The starting design is a 71-residue minibinder that lays two helices against a largely hydrophobic, helical surface of a TadE-like domain-containing protein from Nocardioides.

Target sequence: MPLLFLILFGTLQYGFYFFSLQAGNQAAREAARRAAVGDMPTCTAFVDYVKSRVGRANFGNTITVKRTYTNAAPNTLPATEVGDLVTVTVSYRSIDMNVPFIPTPGGTAQIETSADTRVERVEALPAVAPETCS

Starting binder: MSKKEAIKKMKKEMEKYYNKAKKIIKEIKKDVKEEKKENPEDRENLETQEEILEFMLKLLEIFEKFLKKLD

Co-folded model of the target and the binder:
């Protein structure tokens, strides 16, 4: 009986973690594609978009969103140009059911996912600086 | 502590985690179903999320049957 309990709840705990990871990866990829075309230039609009893509996969925990632009050419800060790299990082905790003898995935159930893409349009992009939106 | 008390205590703990998991999965499944209607371009990814949630619900159904056998 105790072994069956560990198998079932271990599988459920990692199921929640995988669900959160999959949703976070999707959210990061979609957000990077939108950022690449200059969509949602304000931090508020961008964070709201990411939160909508994560849905309930954060289980009510705080979502941290980072959007970073990196120059393709070494000499072009602070202005963002077409061809620069935009990186979106999405972080939040998944649920931890705190089941006895079942380890928490990743130690803390923390999800951190990133997606990269190249900037295609610059019309509404901010001057380049690392930006944390939450 | 007697065997009967130990089994009862274990059943109570299992029911706690079962109820918590069931509630969470059902709420998320409802939200994913609504999101799929509103965002048909995301259908494939949302169907993957639904499949994960359905699998987890099937595991809970098996677990519920074991809980009933602990009486």
């Amino acid at each position: 009986m105790p072994l069956l309990f560990l198998i079932l709840f271990g599988t459920l705990q990692y199921g929640f973690y995988f669900f959160s990871l999959q949703a976070g990866n999707q959210a990061a990829r979609e957000a990077a594609r939108r950022a690449a075309v200059g969509d949602m230039p304000t931090c508020t609009a961008f964070v709201d978009y990411v939160k909508s893509r994560v849905g309930r996969a954060n289980f009510g925990n705080t979502i941290t969103v980072k959007r970073t632009y990196t120059n393709a050419a070494p000499n072009t800060l602070p202005a963002t140009e077409v061809g620069d790299l935009v990186t979106v990082t999405v972080s939040y905790r998944s649920i931890d059911m705190n089941v006895p003898f079942i380890p928490t995935p990743g130690g803390t159930a923390q999800i951190e996912t990133s997606a990269d893409t190249r900037v295609e349009r610059v019309e509404a992009l901010p001057a380049v600086a690392p930006e944390t939106c939450s | 502590m007697s065997k009967k008390e130990a089994i009862k205590k274990m059943k109570k703990e299992m029911e706690k985690y079962y109820n918590k998991a069931k509630k969470i999965i059902k709420e998320i499944k409802k939200d994913v179903k609504e999101e799929k209607k509103e965002n048909p371009e995301d259908r494939e990814n949302l169907e993957t999320q639904e499949e994960i949630l359905e699998f987890m619900l099937k595991l809970l159904e098996i677990f519920e049957k074991f809980l009933k056998k602990l009486d």

Helix 1 runs from the target's N-terminus past its Phe9 and Phe16, then forms salt bridges with its Arg53 and Arg56. Helix 2 returns along target Phe19, Leu12 and Phe5. Every structure and outcome here is computed, and none comes from a binding experiment. Each mutant is compared with the parent, meaning the best design so far, and all substitutions are in the binder.

The first mutant, p.Met56Ile, gives a predicted loss. Binder Met56 reaches from helix 2 to target Leu12, Gly15 and Phe16, whereas the isoleucine version cannot be placed reliably. Branching next to the backbone may fit poorly here.

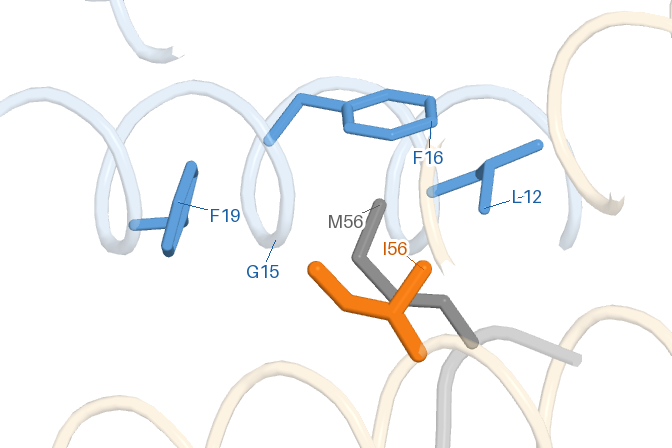
Here p.Met56Ile appears with the old side chain gray, the new one orange, and target Leu12, Gly15, Phe16 and Phe19 blue. Each close-up shows one of several predicted models, with close polar atoms joined by dashes; the discussion ignores those that don't recur across predictions.

One turn along, p.Leu60Phe also brings a predicted loss. The leucine rests on target Leu12, and the mutant has no dependable binding pose, perhaps because the ring is too bulky.

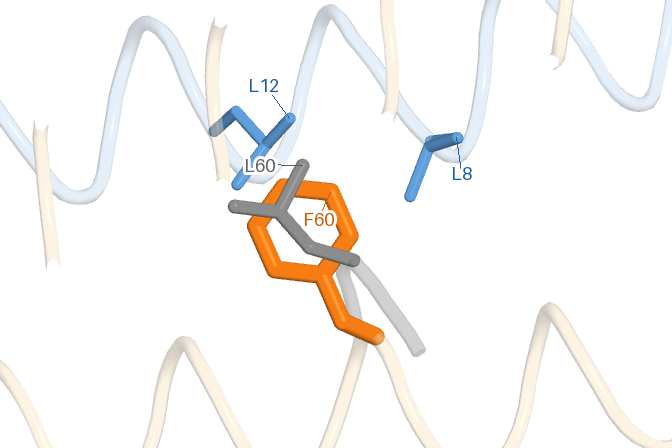
The p.Leu60Phe site, with target Leu8 and Leu12.

In helix 1, p.Met14His produces a large predicted gain. Histidine keeps methionine's contact with target Phe5 and adds target Met1, suggesting that a compact ring suits this end of the surface. Binder Ile28 also picks up target Phe16, although binder Asp42 loses its salt bridge to target Arg53. This mutant becomes the parent.

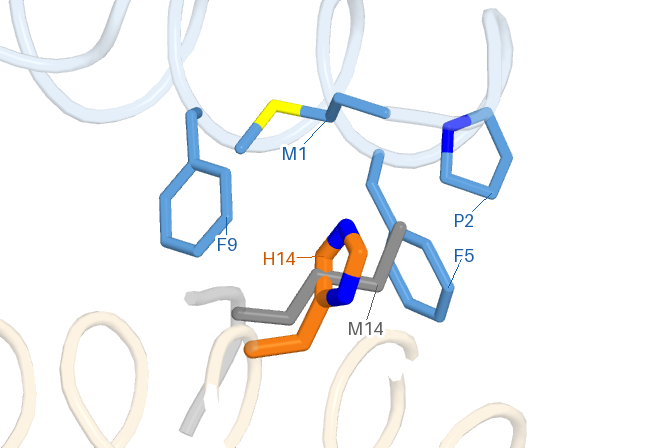
A view of p.Met14His among target Met1, Pro2, Phe5 and Phe9.

Combining p.His14Ala, p.Lys30Ala and p.Glu35Asp leads to a predicted loss. All three shorten helix 1 side chains: Ala14 no longer reaches target Met1, Ala30 only grazes target Arg56, and Asp35 keeps the salt bridge to target Arg53 but drops the hydrogen bond to target Gln26. Their individual costs cannot be separated.

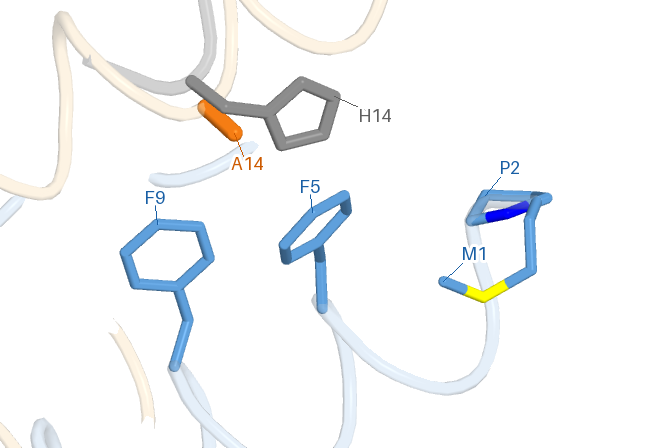
The p.His14Ala substitution beside target Met1, Pro2, Phe5 and Phe9.

With p.Tyr17Arg, the result is a predicted loss. This helix 1 tyrosine lies against target Phe9, Met97 and Val99. Arginine retains only the Phe9 packing, and its new hydrogen bond to the Met97 backbone apparently does not compensate in this parent.

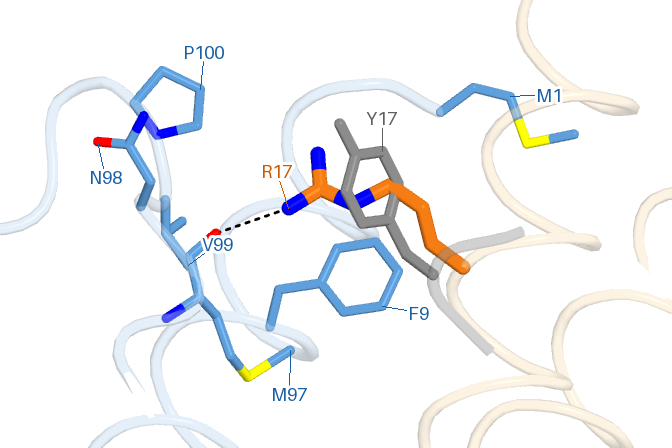
Target Phe9 and loop residues Met97 to Pro100 around p.Tyr17Arg.

Next, p.Met56Asn comes out as a predicted loss. Asparagine still meets target Gly15 and Phe16 but gives up target Leu12, so reduced hydrophobic coverage is a plausible cause.

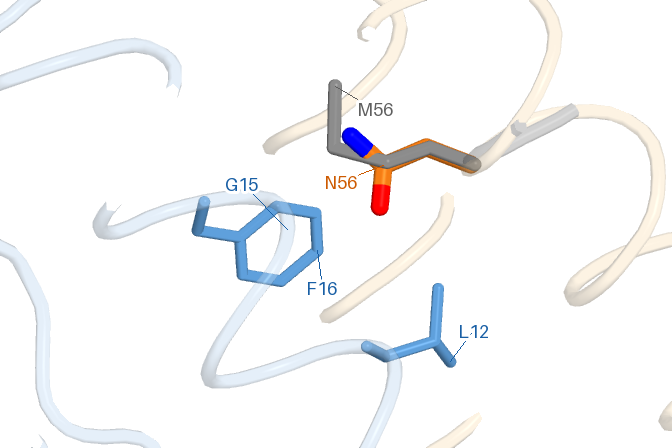
The p.Met56Asn site, with target Leu12, Gly15 and Phe16.

Together, p.Ile28Leu, p.Met56Asn and p.Phe66Glu yield a predicted gain. On helix 1, Leu28 keeps target Phe16, Phe19 and Phe59 and adds target Arg56. On helix 2, Asn56 now touches target Leu12 and hydrogen-bonds to its backbone, while Glu66 meets target Leu4 and Phe5 as phenylalanine did. Since asparagine alone is unfavorable, its companions may either outweigh it or help seat it. All three carry forward.

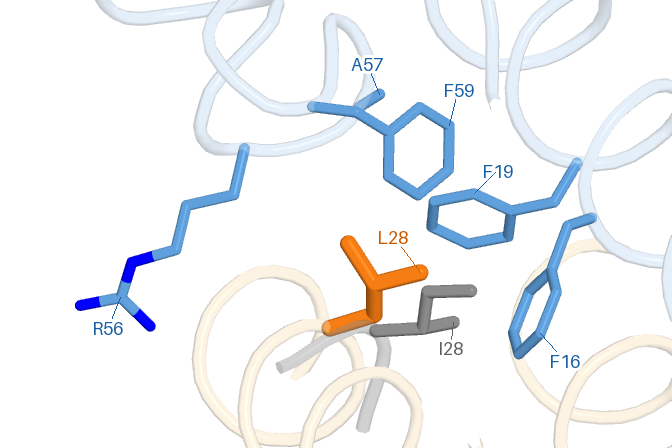
A view of p.Ile28Leu among target Phe16, Phe19, Arg56 and Phe59.

On this parent, p.Glu35Asp causes a large predicted loss. The salt bridge to target Arg53 survives, but packing against that arginine and the hydrogen bond to target Gln26 disappear. Binder Glu38 also loses its own bridge to Arg53. With charge unchanged, glutamate's extra reach seems to be what matters.

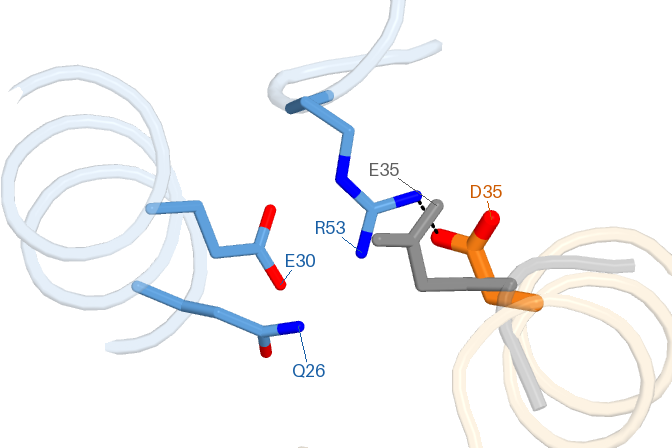
The p.Glu35Asp substitution beside target Gln26, Glu30 and Arg53.

The mutant carrying p.Glu35Tyr, p.Gln49Met and p.Asn56Gly shows a large predicted loss. In the parent, binder Glu35 and Gln49 both hydrogen-bond to target Gln26, and binder Asn56 to the target backbone. These groups are all replaced, and glycine may loosen helix 2, but no reliable pose emerges to test either idea.

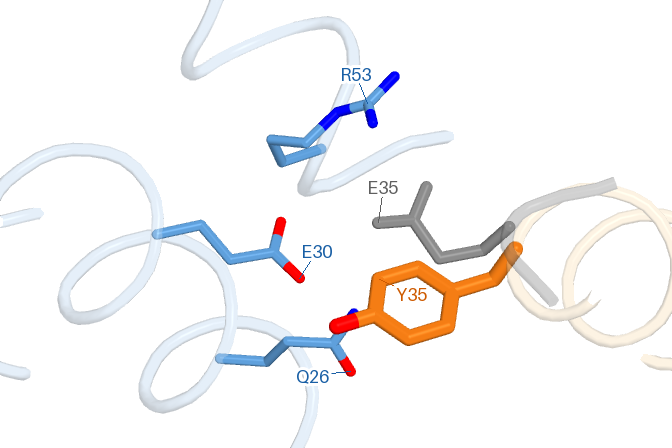
An overlay of p.Glu35Tyr on the parent's pose, with target Gln26, Glu30 and Arg53.

Pairing p.Glu38Pro with p.Asn56Phe gives a large predicted loss, and the binder's placement becomes uncertain. Proline removes a salt bridge to target Arg53 and could distort the end of helix 1. Phenylalanine may crowd the spot where asparagine meets target Leu12 and Gly15.

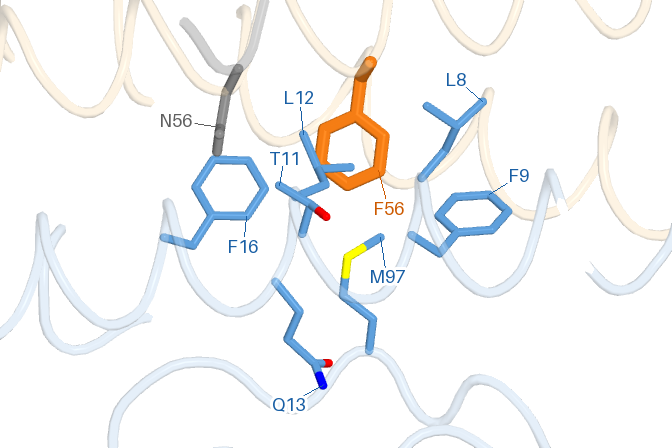
The parent's pose with p.Asn56Phe superimposed, near target Thr11, Leu12 and Phe16.

For p.Glu38Pro plus p.Leu60Phe, the predicted loss is also large. The parent's residues engage target Arg53 and Leu12 respectively, while the mutant finds no convincing pose. The phenylalanine is unfavorable alone in the starting design, so proline need not be the only problem.

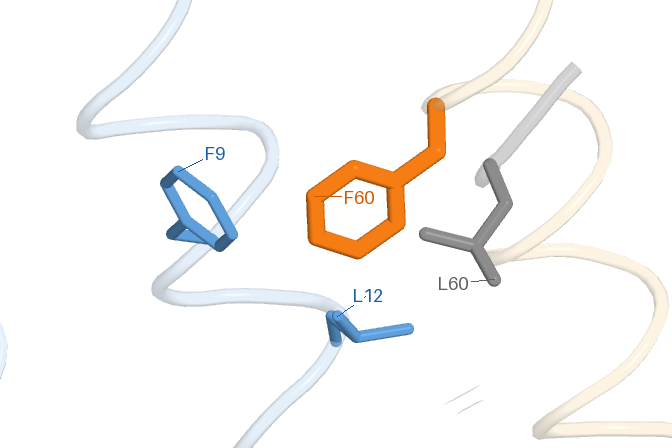
An overlay of p.Leu60Phe on the parent's pose, with target Phe9 and Leu12.

Introducing p.Tyr17Asn and p.Asn56Trp results in a large predicted loss. One takes a ring away from target Phe9 and Val99, and the other puts a very large ring where asparagine bonds to the backbone of target Leu12. Either could hurt, but the modelled complex is too uncertain to tell.

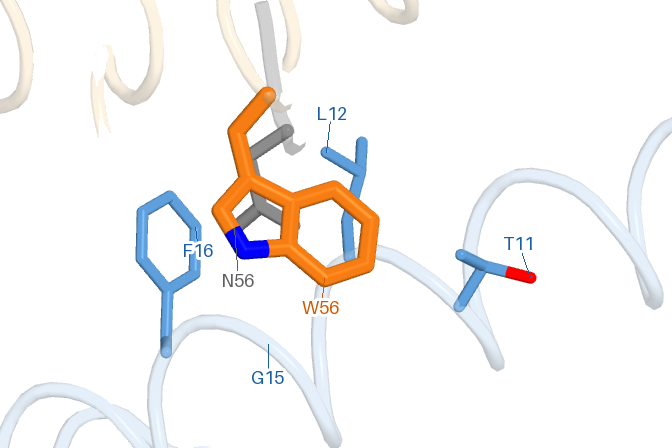
The p.Asn56Trp site, with target Thr11, Leu12, Gly15 and Phe16.

Tried alone on the current parent, p.Tyr17Arg is a large predicted loss. Arginine holds on to target Phe9 but loses tyrosine's packing with target Val99 and its hydrogen bond to the backbone of target Asn98. Binder Lys20 also leaves target Met97, suggesting poorer coverage of that whole loop.

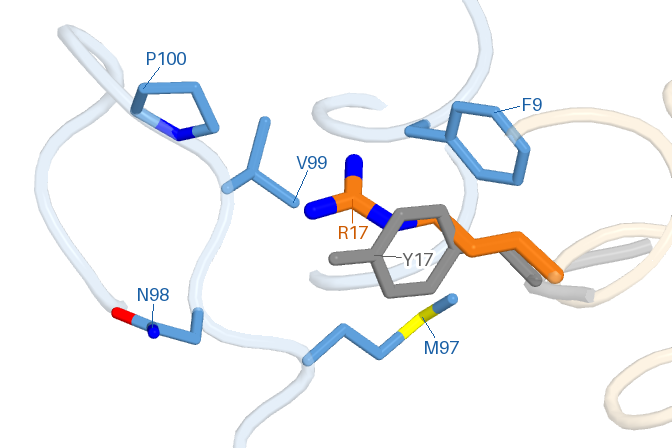
A view of p.Tyr17Arg beside target Phe9, Met97, Asn98 and Val99.

Near the end of helix 2, p.Leu67Arg brings a predicted loss. Leucine sits against target Phe5, which arginine hardly contacts. That ring probably prefers a nonpolar neighbor.

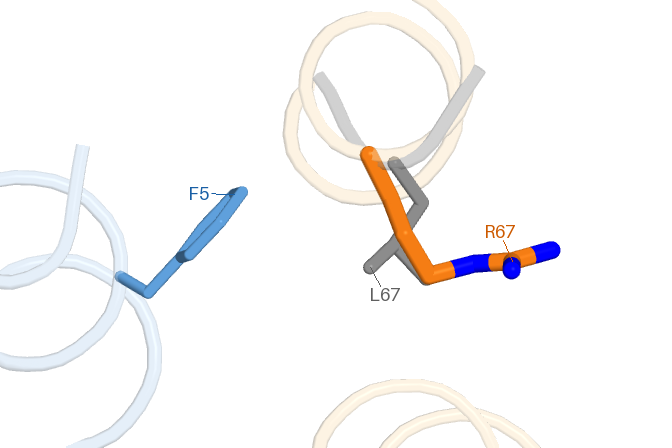
The p.Leu67Arg substitution next to target Phe5.

With p.Gln49Glu, the prediction is essentially unchanged. This helix 2 residue keeps target Phe19 and Gln22 and trades a hydrogen bond to target Gln26 for contact with target Ala23. The effects may cancel, and the parent stays.

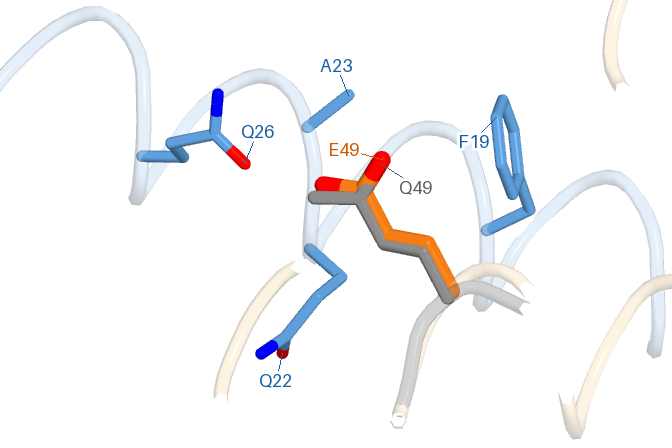
Target Phe19, Gln22, Ala23 and Gln26 around p.Gln49Glu.

The combination of p.Asn39His and p.Phe63Thr delivers a predicted gain. In the binder's loop, residue 39 exchanges a hydrogen bond to target Glu30 for packing against target Arg53. On helix 2, Thr63 keeps target Phe5 and Phe9 but releases target Leu8. Binder Tyr18 now reaches target Phe9, and binder Lys20 bonds to the backbone of target Met97, so the helices may settle differently. Neither substitution is tested alone, and both enter the parent.

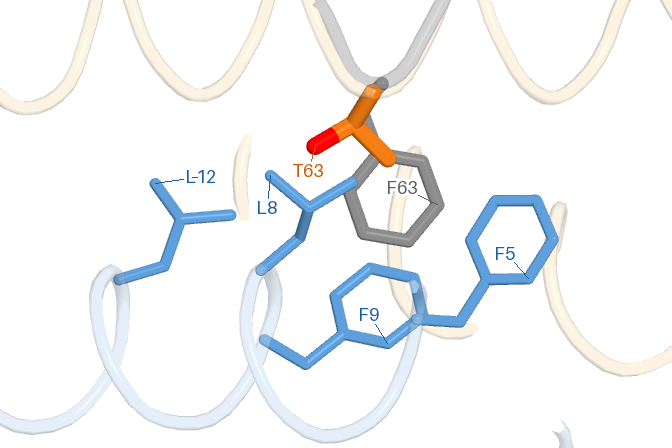
The p.Phe63Thr site, with target Phe5, Leu8, Phe9 and Leu12.

Adding p.Tyr17Arg, p.Ile24Leu and p.Leu59Val makes little predicted difference. Arginine swaps packing against target Val99 and Pro100 for hydrogen bonds to the backbones of target Met97 and Asn98, which may explain why it is tolerated here. Binder Leu24 loses target Met97, while binder Val59 adds target Leu8. None is kept.

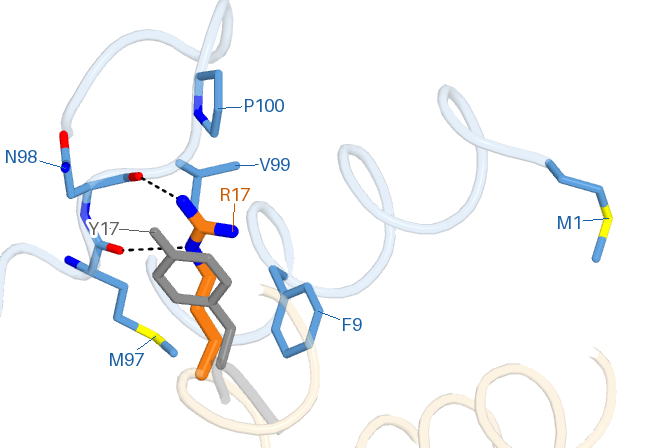
Target Phe9 and Met97 to Pro100 beside p.Tyr17Arg.

A mutant with p.Tyr17Arg, p.Glu51Lys and p.Leu67Ile is predicted to be about level with the parent. Arginine makes the same backbone bonds again. On helix 2, position 51 has no persistent target contact with either charge, and Ile67 preserves the contact with target Phe5. The parent is retained.

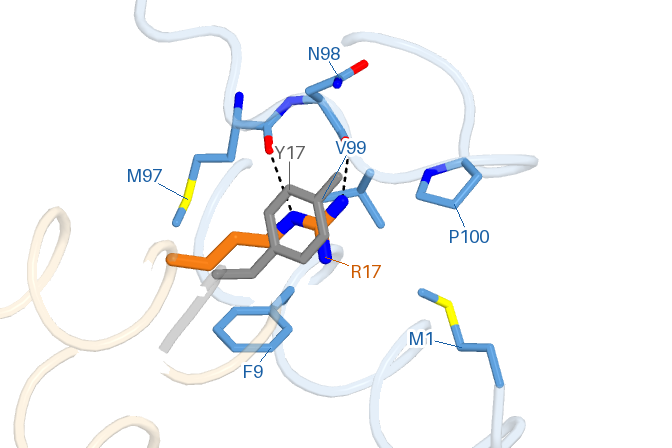
The p.Tyr17Arg site, with target Met1, Phe9, Met97 and Asn98.

Making p.Ala21Arg, p.Phe55Leu and p.Leu70Phe together gives a large predicted loss. The original residues touch target Phe16, Thr11 and Phe5 respectively, and the mutant has no trustworthy pose. A long, charged side chain replacing alanine against a hydrophobic surface is a reasonable suspect, though it is never isolated.

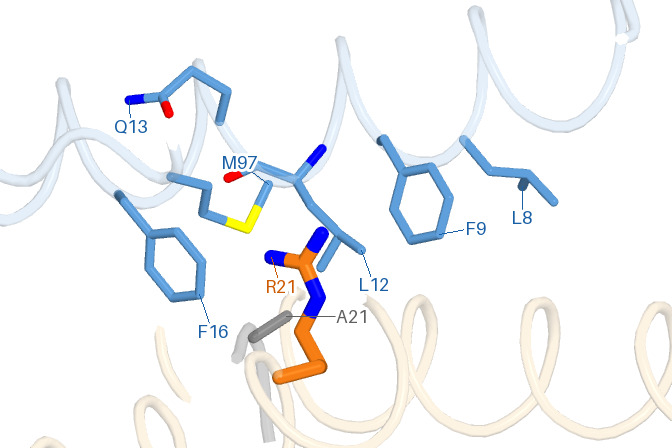
An overlay of p.Ala21Arg on the parent's pose, with target Leu12, Gln13, Phe16 and Met97.

The best design overall carries p.Met14His, p.Ile28Leu, p.Asn39His, p.Met56Asn, p.Phe63Thr and p.Phe66Glu. It shows a large predicted gain over the start, with a confidently modelled interface.

Final binder: MSKKEAIKKMKKEHEKYYNKAKKIIKELKKDVKEEKKEHPEDRENLETQEEILEFNLKLLEITEKELKKLD

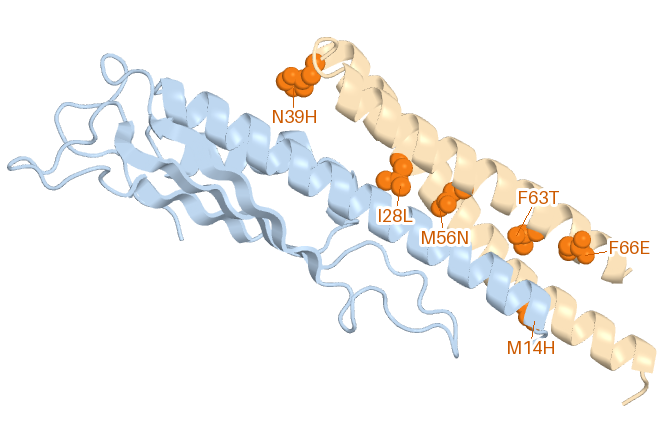
The final complex, with the target pale blue, the binder pale orange and the substituted side chains as orange spheres.

Against this target, the predictions favor a hydrophobic core with polar contacts around it. Binder Ala21, Ile24, Ile25, Leu28 and Ile52 cover target Phe16 and Phe19. Histidine at binder position 14, facing the target's N-terminus, is the only substitution to give a predicted gain by itself. Nearby, binder position 67 suits an aliphatic residue, and tyrosine is the safer choice at 17, where arginine breaks even only in combinations that bond it to both target Met97 and Asn98.

At the other end, the models pair acidic helix 1 residues with target Arg53 and Arg56, and prefer glutamate to aspartate at binder position 35. Leu28, Asn56 and Glu66 in the binder are supported only as a set, as are His39 and Thr63. The predictions argue against isoleucine at binder position 56 and phenylalanine at 60. Less directly, since the evidence comes from combined substitutions, they also discourage glycine or large rings at 56, proline at 38 and arginine at 21.